Nanobody mutations against a Prevotella amnii AAA domain-containing protein

The nanobody covers a surface of this Prevotella amnii AAA domain-containing protein made of a strand, the loop that follows it and flanking helices. The strand and loop offer backbone groups for hydrogen bonding, while the helices mix hydrophobic and charged side chains. All structures and binding outcomes here are computed, not measured.

Target sequence: MLLTYQNIDGLTRTGVYISAILAGTLVAERLQTEQTLGLDVTANPKGMAVLHYDTEQSEAQLQENLGKTLRRAGVESVPQFYHSLYLASLSRKDRLKIIRESMALFHHRHGGIHLVVIDGIADLIL

Starting nanobody: DVQLVESGGGLVQPGGSLRLSCAASESILSLNLLAWYRQGPGEQRELVAVIFNGDFTIYADSVKGRFTISRDNAKNMVYLLMSNLRPEDTAVYYCNRGSYDPWGQGTQVTVSS

The predicted pose of the binder on its target:
Amino acid sequence: MLLTYQNIDGLTRTGVYISAILAGTLVAERLQTEQTLGLDVTANPKGMAVLHYDTEQSEAQLQENLGKTLRRAGVESVPQFYHSLYLASLSRKDRLKIIRESMALFHHRHGGIHLVVIDGIADLIL
Amino acid sequence: DVQLVESGGGLVQPGGSLRLSCAASESILSLNLLAWYRQGPGEQRELVAVIFNGDFTIYADSVKGRFTISRDNAKNMVYLLMSNLRPEDTAVYYCNRGSYDPWGQGTQVTVSS
């Protein structure tokens, strides 16, 4: 069966699901599944780090996507445990260094890591 | 769009200190990160230091313990305090927000006895 992509609020199909997963991790109580596109997302009552690394999108697209994620989660501001880093202008070596060191830093600061999203993983592996 | 202008470079002897400045045309409070890069003669541009929103910093291994990145949100400034300078620190230093925006002119630092 062939699935076609649809843009919803300027997001790609994959990006819409990532936004739904992120939204569910920003709250202490589990969201209703209709708020998260039918996904059962584990809530984050301990406020452990939620890290989003992106190597492909512009800063403007990331800010727009963040706004949509907050609306989906029903929160008005970015939680202090959420960190979104755009790394598009950096070399592969520098991206890996920043990811490794920032993961260690935020694990320590927030008492653990709840979720890591790496958008553009292929640019790191190859 | 945010424009970043580097300044404060110069000629300095080994073991000396310099403070580089990066002036932003708009508030830096909305920026996810700000970074200093450098490019030595015949070399590729490399990351020197990053400051994230808040008080988190990351340094290249070659400058750790000698360089300090900081920011002044009220003045829209980012600084790089360089101490115990070595000849291998000779480079053009650039400030960038880690976006697709073009690089500035940079500021030349020359460490020579």

Numbering runs sequentially along each chain, not by an antibody scheme. Each candidate mutates the parent sequence, the best nanobody so far, and is compared with it.

The first candidate, F56M in CDR2, scores below the parent sequence. The binder's F56 rests against target helix residues L105, F106 and R109, and with methionine the model cannot place the nanobody reliably. A flexible chain probably covers this patch less well than a flat ring.

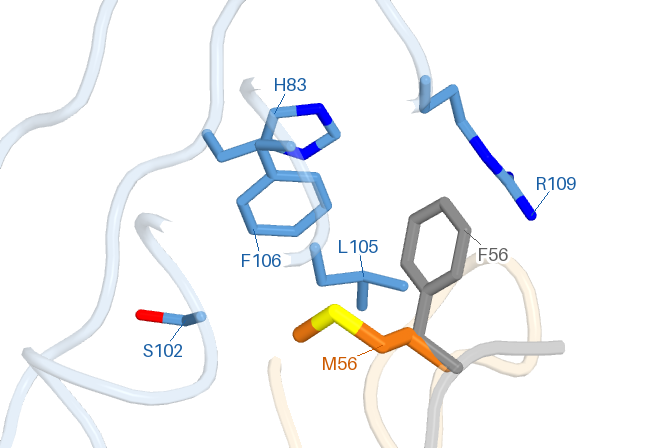
F56M overlaid on the parent's pose near target L105, F106 and R109, with the old side chain gray, the new one orange and target residues blue. Throughout, dashed lines are the polar contacts of just the one model drawn; some don't hold up in repeat predictions, and the text doesn't count them.

L33K in CDR1 comes out far ahead in the prediction. Leucine only grazes target Y86 and L87, whereas lysine hydrogen bonds to the backbone of Y86 and A88 and lies against Y86 and L90. Its long hydrocarbon stem and terminal amine seem well matched to backbone carbonyls among nonpolar side chains.

The surrounding interface shifts too. Binder N32, F52 and F56 gain contact with target E59, L87 and L85, respectively, while binder Y37, L47 and F56 lose it with target L90, I98 and R109. L33K enters the parent sequence.

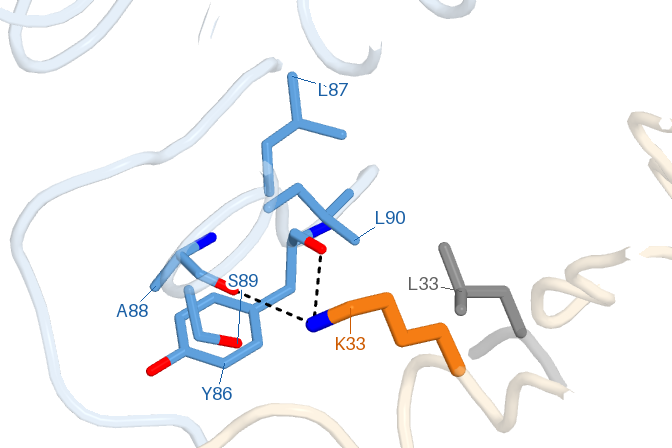
L33K beside target Y86, L87, A88, S89 and L90.

N32E, next door in CDR1, is predicted to be severely damaging, and no dependable complex emerges. The asparagine hydrogen bonds to the target backbone at S84 and Y86 and touches E59, L85 and Y86. Glutamate cannot donate such bonds and brings negative charge near target E59, which this parent may be unable to accommodate.

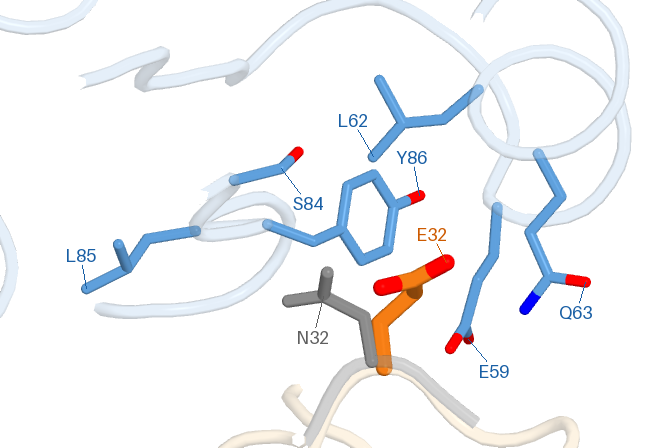
N32E overlaid on the parent's pose near target E59, Q63, S84 and Y86.

Together, L31F, K33L and F56L score far below the parent sequence, leaving the binding position uncertain. Binder L31 is marginal, but K33 bonds to the target backbone and F56 spans target L85, E101, S102, L105 and F106. Undoing the lysine and removing the ring are both plausible causes, though this candidate cannot separate the mutations.

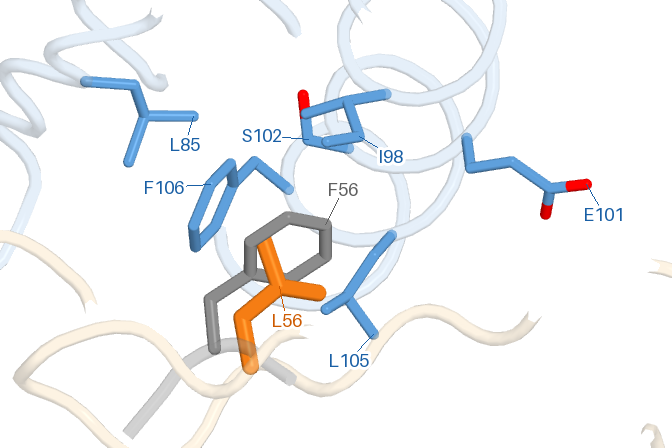
F56L among target L85, I98, S102, L105 and F106.

Y100E in CDR3 scores level with the parent sequence and is not kept. The tyrosine only brushes target S89, and glutamate makes no lasting contact, so there seems little to lose or gain.

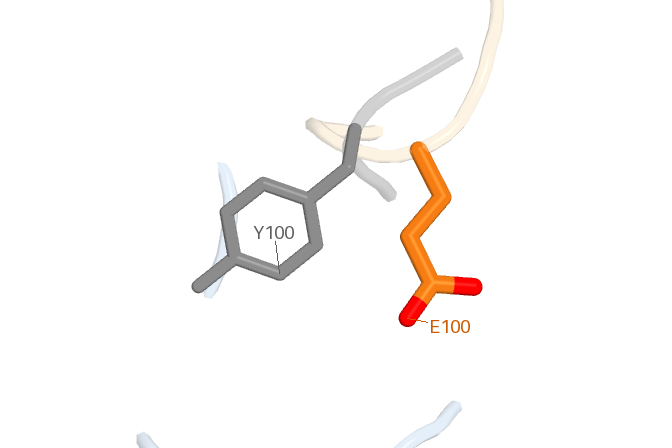
Y100E, with no target residue close enough to be drawn.

With K33S, the design falls far behind in the prediction and has no well-defined placement. Serine can hydrogen bond, but it is probably too short to reach the backbone of target Y86 and A88 or to cover L90. Considering leucine as well, the position appears to need both length and a polar tip.

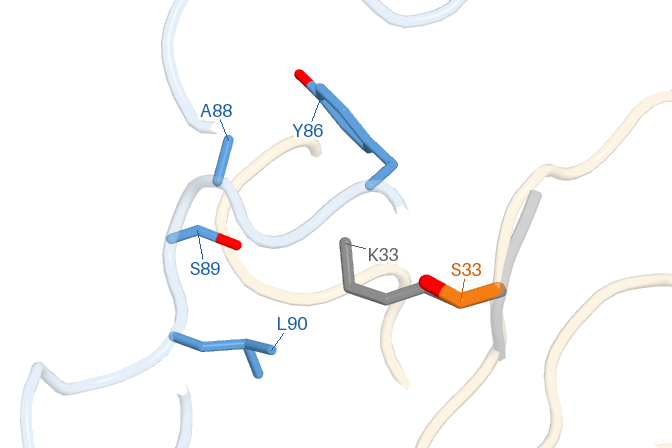
K33S overlaid on the parent's pose near target Y86, A88 and L90.

S30D in CDR1 is predicted to be tolerated, without a gain, and is left out. Serine and aspartate both hydrogen bond to target Q63 through the binder's own backbone, which may be why the side chain matters little in this exchange.

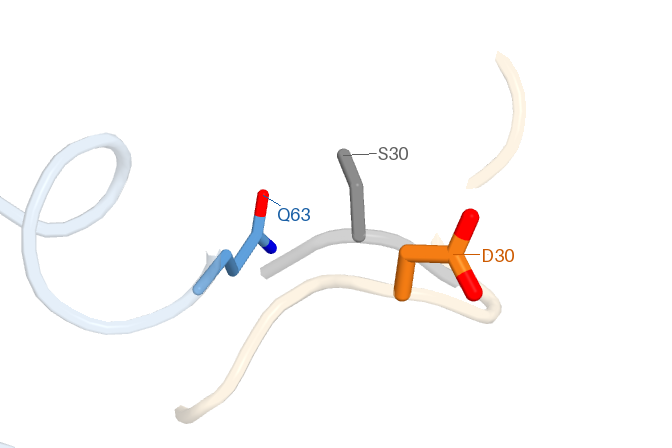
S30D beside target Q63.

G54A in CDR2 scores about the same as the parent sequence. Glycine just reaches target R109, and alanine adds glancing contact with H83 and F106. The methyl group apparently fits without forming a substantial interaction, and glycine stays.

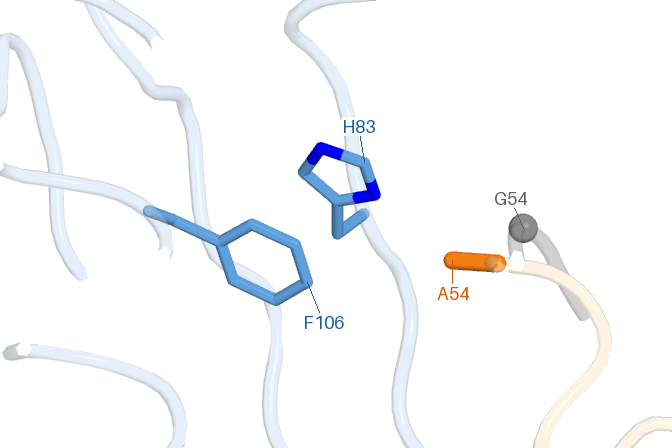
G54A beside target H83 and F106.

For Y100R, the prediction is essentially unchanged. Arginine gives up the tyrosine's faint contact with target S89 and finds no stable partner. Neither charge helps at this CDR3 position, so the tyrosine remains.

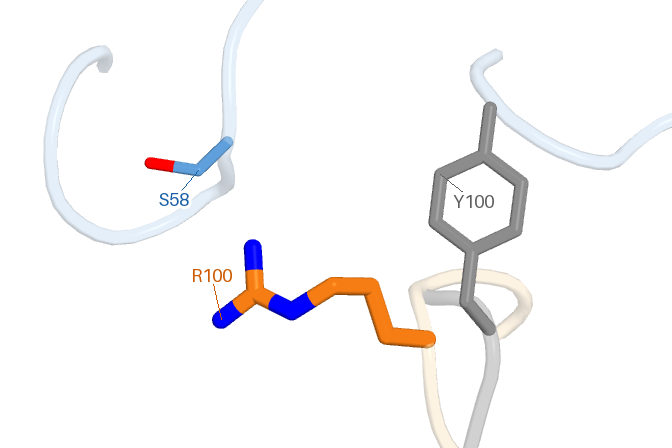
Y100R near target S58.

L31Y in CDR1 comes out neither ahead nor behind in the prediction and is set aside. Leucine skims target E59 and Q63, and tyrosine skims only E59. The larger side chain seems to find no surface to bury itself against.

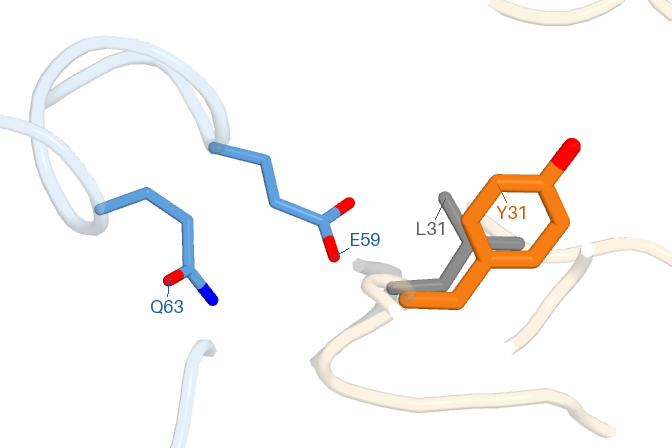
L31Y beside target E59 and Q63.

F52V in CDR2 scores far below the parent sequence, and the model no longer settles on a complex. The binder's F52 sits against target L85, L87 and I98, a hydrophobic patch joining strand, loop and helix. Valine is also nonpolar but likely too small to bridge them.

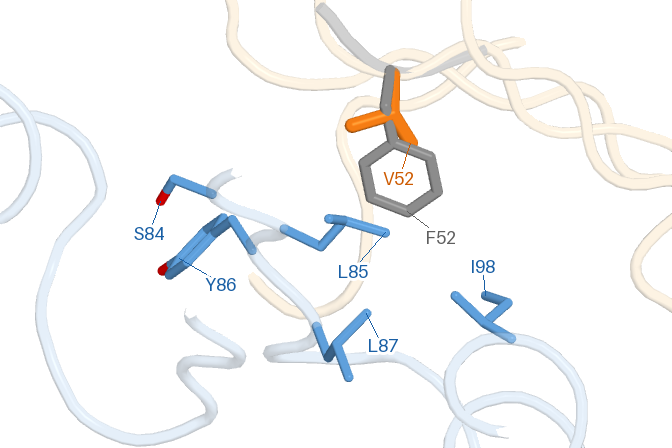
F52V overlaid on the parent's pose near target L85, L87 and I98.

The combination S30I, F52R and Y100R is predicted to be heavily damaging, with no reliable binding geometry. Y100R is neutral alone, and binder S30 bonds to target Q63 through its backbone. The likeliest cause is therefore the charged arginine facing target L85, L87 and I98, although neither F52R nor S30I is tested separately.

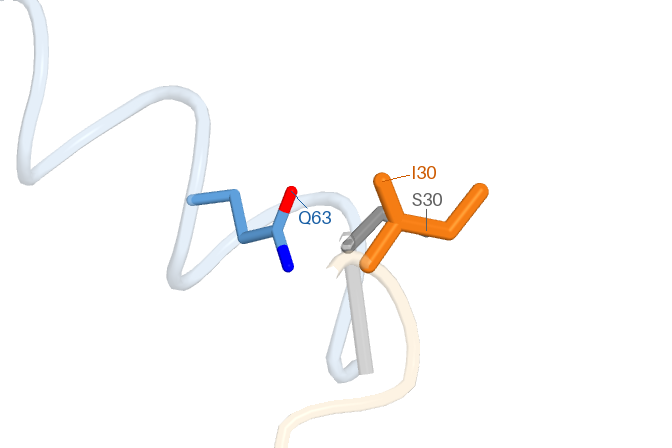
S30I overlaid on the parent's pose near target Q63.

N53R, G54N and I58V, all in CDR2, come out ahead in the prediction. Binder N53 has no persistent partner, while R53 lightly touches target Q63. N54 replaces glycine's slight contact with target R109 with a hydrogen bond to H83. At position 58, isoleucine lies against target I98 and E101, and the smaller valine against K97 and I98.

The new bond at the strand is an attractive explanation, but no mutation can be credited individually. All three join K33 in the parent sequence.

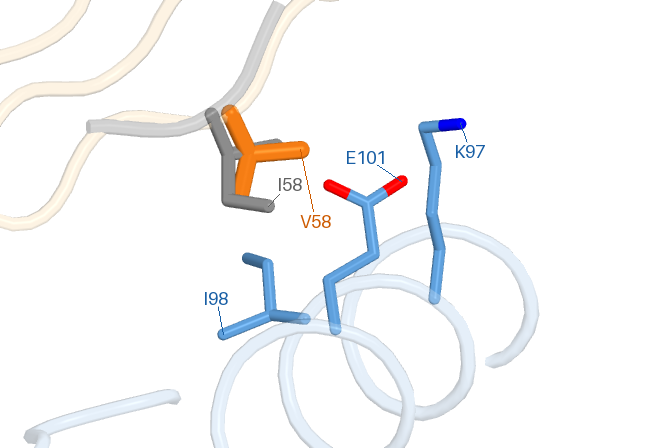
I58V beside target K97, I98 and E101.

N32E, tried again on this updated parent sequence, is predicted to be advantageous and is carried forward. Glutamate gives up the asparagine's bonds to the target backbone at S84 and Y86, but hydrogen bonds to Q63 and reaches L62. It keeps the contacts with target E59 and Y86, including its own backbone bond to E59. Elsewhere, framework L47 gains contact with target L90.

The same mutation is severely damaging in the earlier prediction, and the parents differ only in CDR2. Perhaps the revised loop holds the nanobody well enough for position 32 to trade the strand for the helix. The contacts alone do not establish why the outcome reverses.

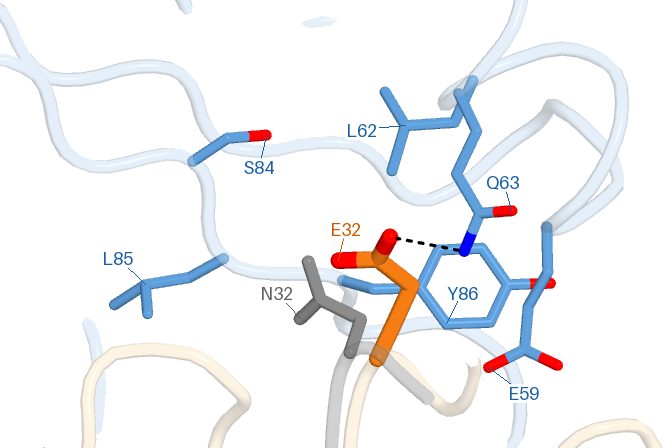
N32E among target E59, L62, Q63, S84 and Y86.

Y100E, also repeated, again scores level with the parent sequence and is not adopted. Here the tyrosine lies against target S89 and hydrogen bonds to its backbone, whereas glutamate hardly reaches it. Binder S99 also loses its bond to target E59. These CDR3 contacts appear dispensable.

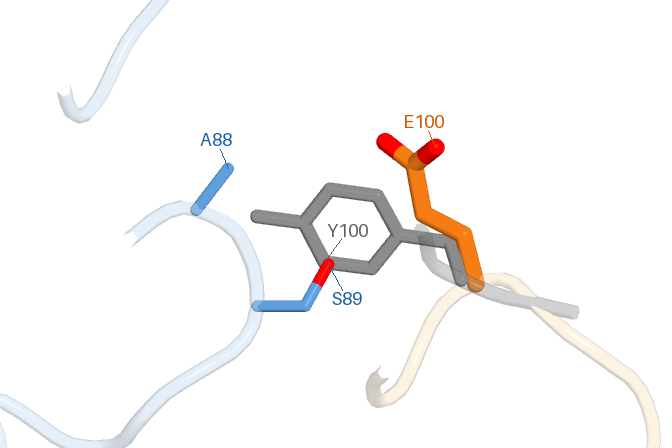
Y100E beside target A88 and S89.

F56R comes out far behind in the prediction, without a trustworthy placement. Arginine might in principle pair with target E101, but it replaces a ring that also covers L85, S102, L105 and F106. As with methionine, the result suggests that this largely nonpolar patch prefers a rigid aromatic side chain.

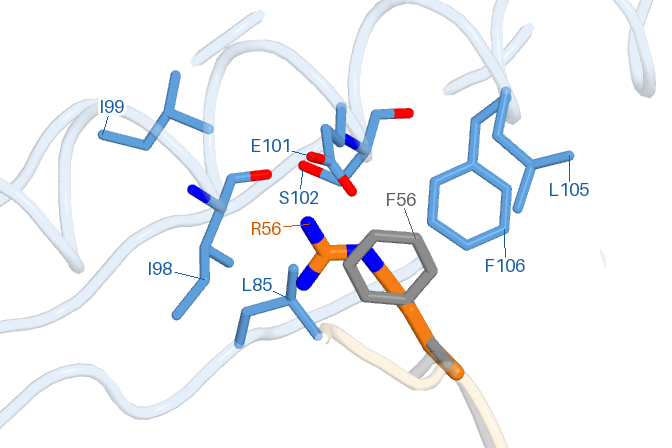
F56R overlaid on the parent's pose near target L85, E101, L105 and F106.

L31F on its own is predicted to be tolerated but is not retained. Both side chains merely graze target E59. Hydrogen bonds from binder K33, S99 and Y100 to target Y86, E59 and S89, respectively, disappear, and the contacts do not explain why this carries no apparent cost.

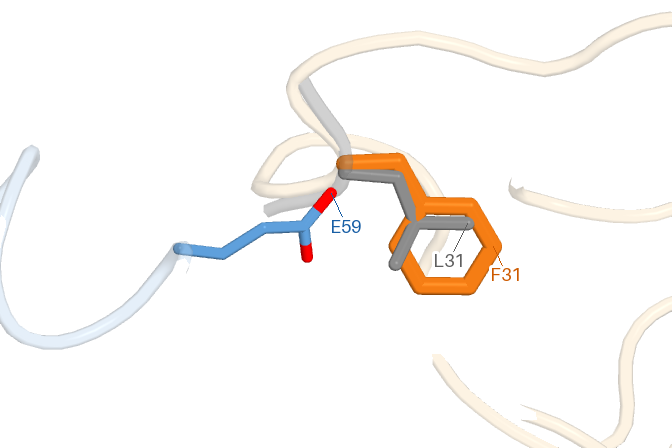
L31F beside target E59.

F52L, R53Q and V58L together score far below the parent sequence, and the complex becomes uncertain. They alter the ring against target L85, L87 and I98, the light contact with Q63, and the valine against K97 and I98. Loss of the F52 ring would fit the earlier results there, but the other mutations may contribute.

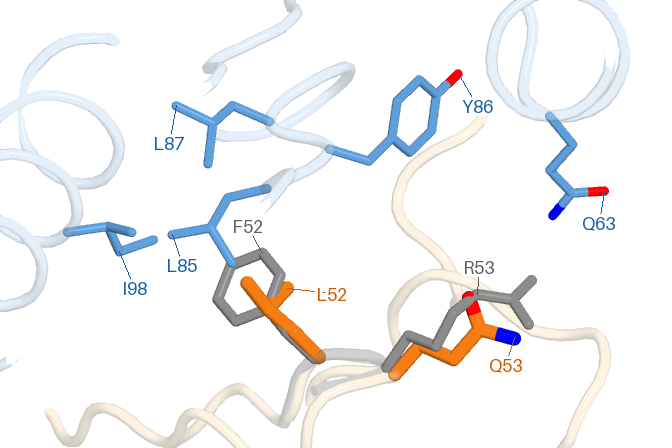
F52L and R53Q overlaid on the parent's pose near target Q63, L85, L87 and I98.

The best design overall carries N32E, L33K, N53R, G54N and I58V. It scores far above the starting nanobody, and its interface is predicted with confidence.

Final nanobody: DVQLVESGGGLVQPGGSLRLSCAASESILSLEKLAWYRQGPGEQRELVAVIFRNDFTVYADSVKGRFTISRDNAKNMVYLLMSNLRPEDTAVYYCNRGSYDPWGQGTQVTVSS

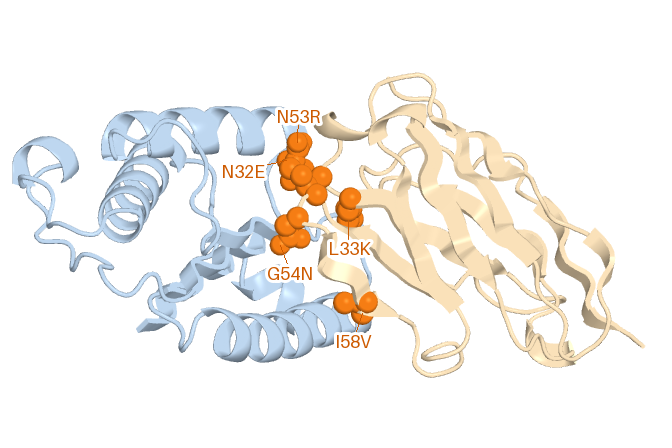
The final complex, with the target pale blue, the binder pale orange and side chains that differ from the start as orange spheres.

The predictions favor a binder that combines backbone recognition with aromatic cover. Position 33 is best served by lysine, long enough to lie along target Y86 and L90 while bonding to the backbone of Y86 and A88. Phenylalanine is favored at 52, against target L85, L87 and I98, and at 56, against L85 and the helix around L105 and F106. Every candidate replacing either ring falls behind, so smaller, flexible or charged substitutes look best avoided, as does a shorter side chain at 33.

Around this core, the predictions favor binder R53, N54 and V58 as a set, with the asparagine bonding to target H83 and the valine against K97 and I98. Glutamate at 32, bonding to target Q63, is favored only alongside that set. The modelled salt bridges from binder D61 to target K97 and binder R97 to target E59 appear in both the starting and final designs but are untested. Binder positions 30, 31 and 100 accept the single mutations tried without predicted benefit, so the priority is the side chains at 33, 52 and 56.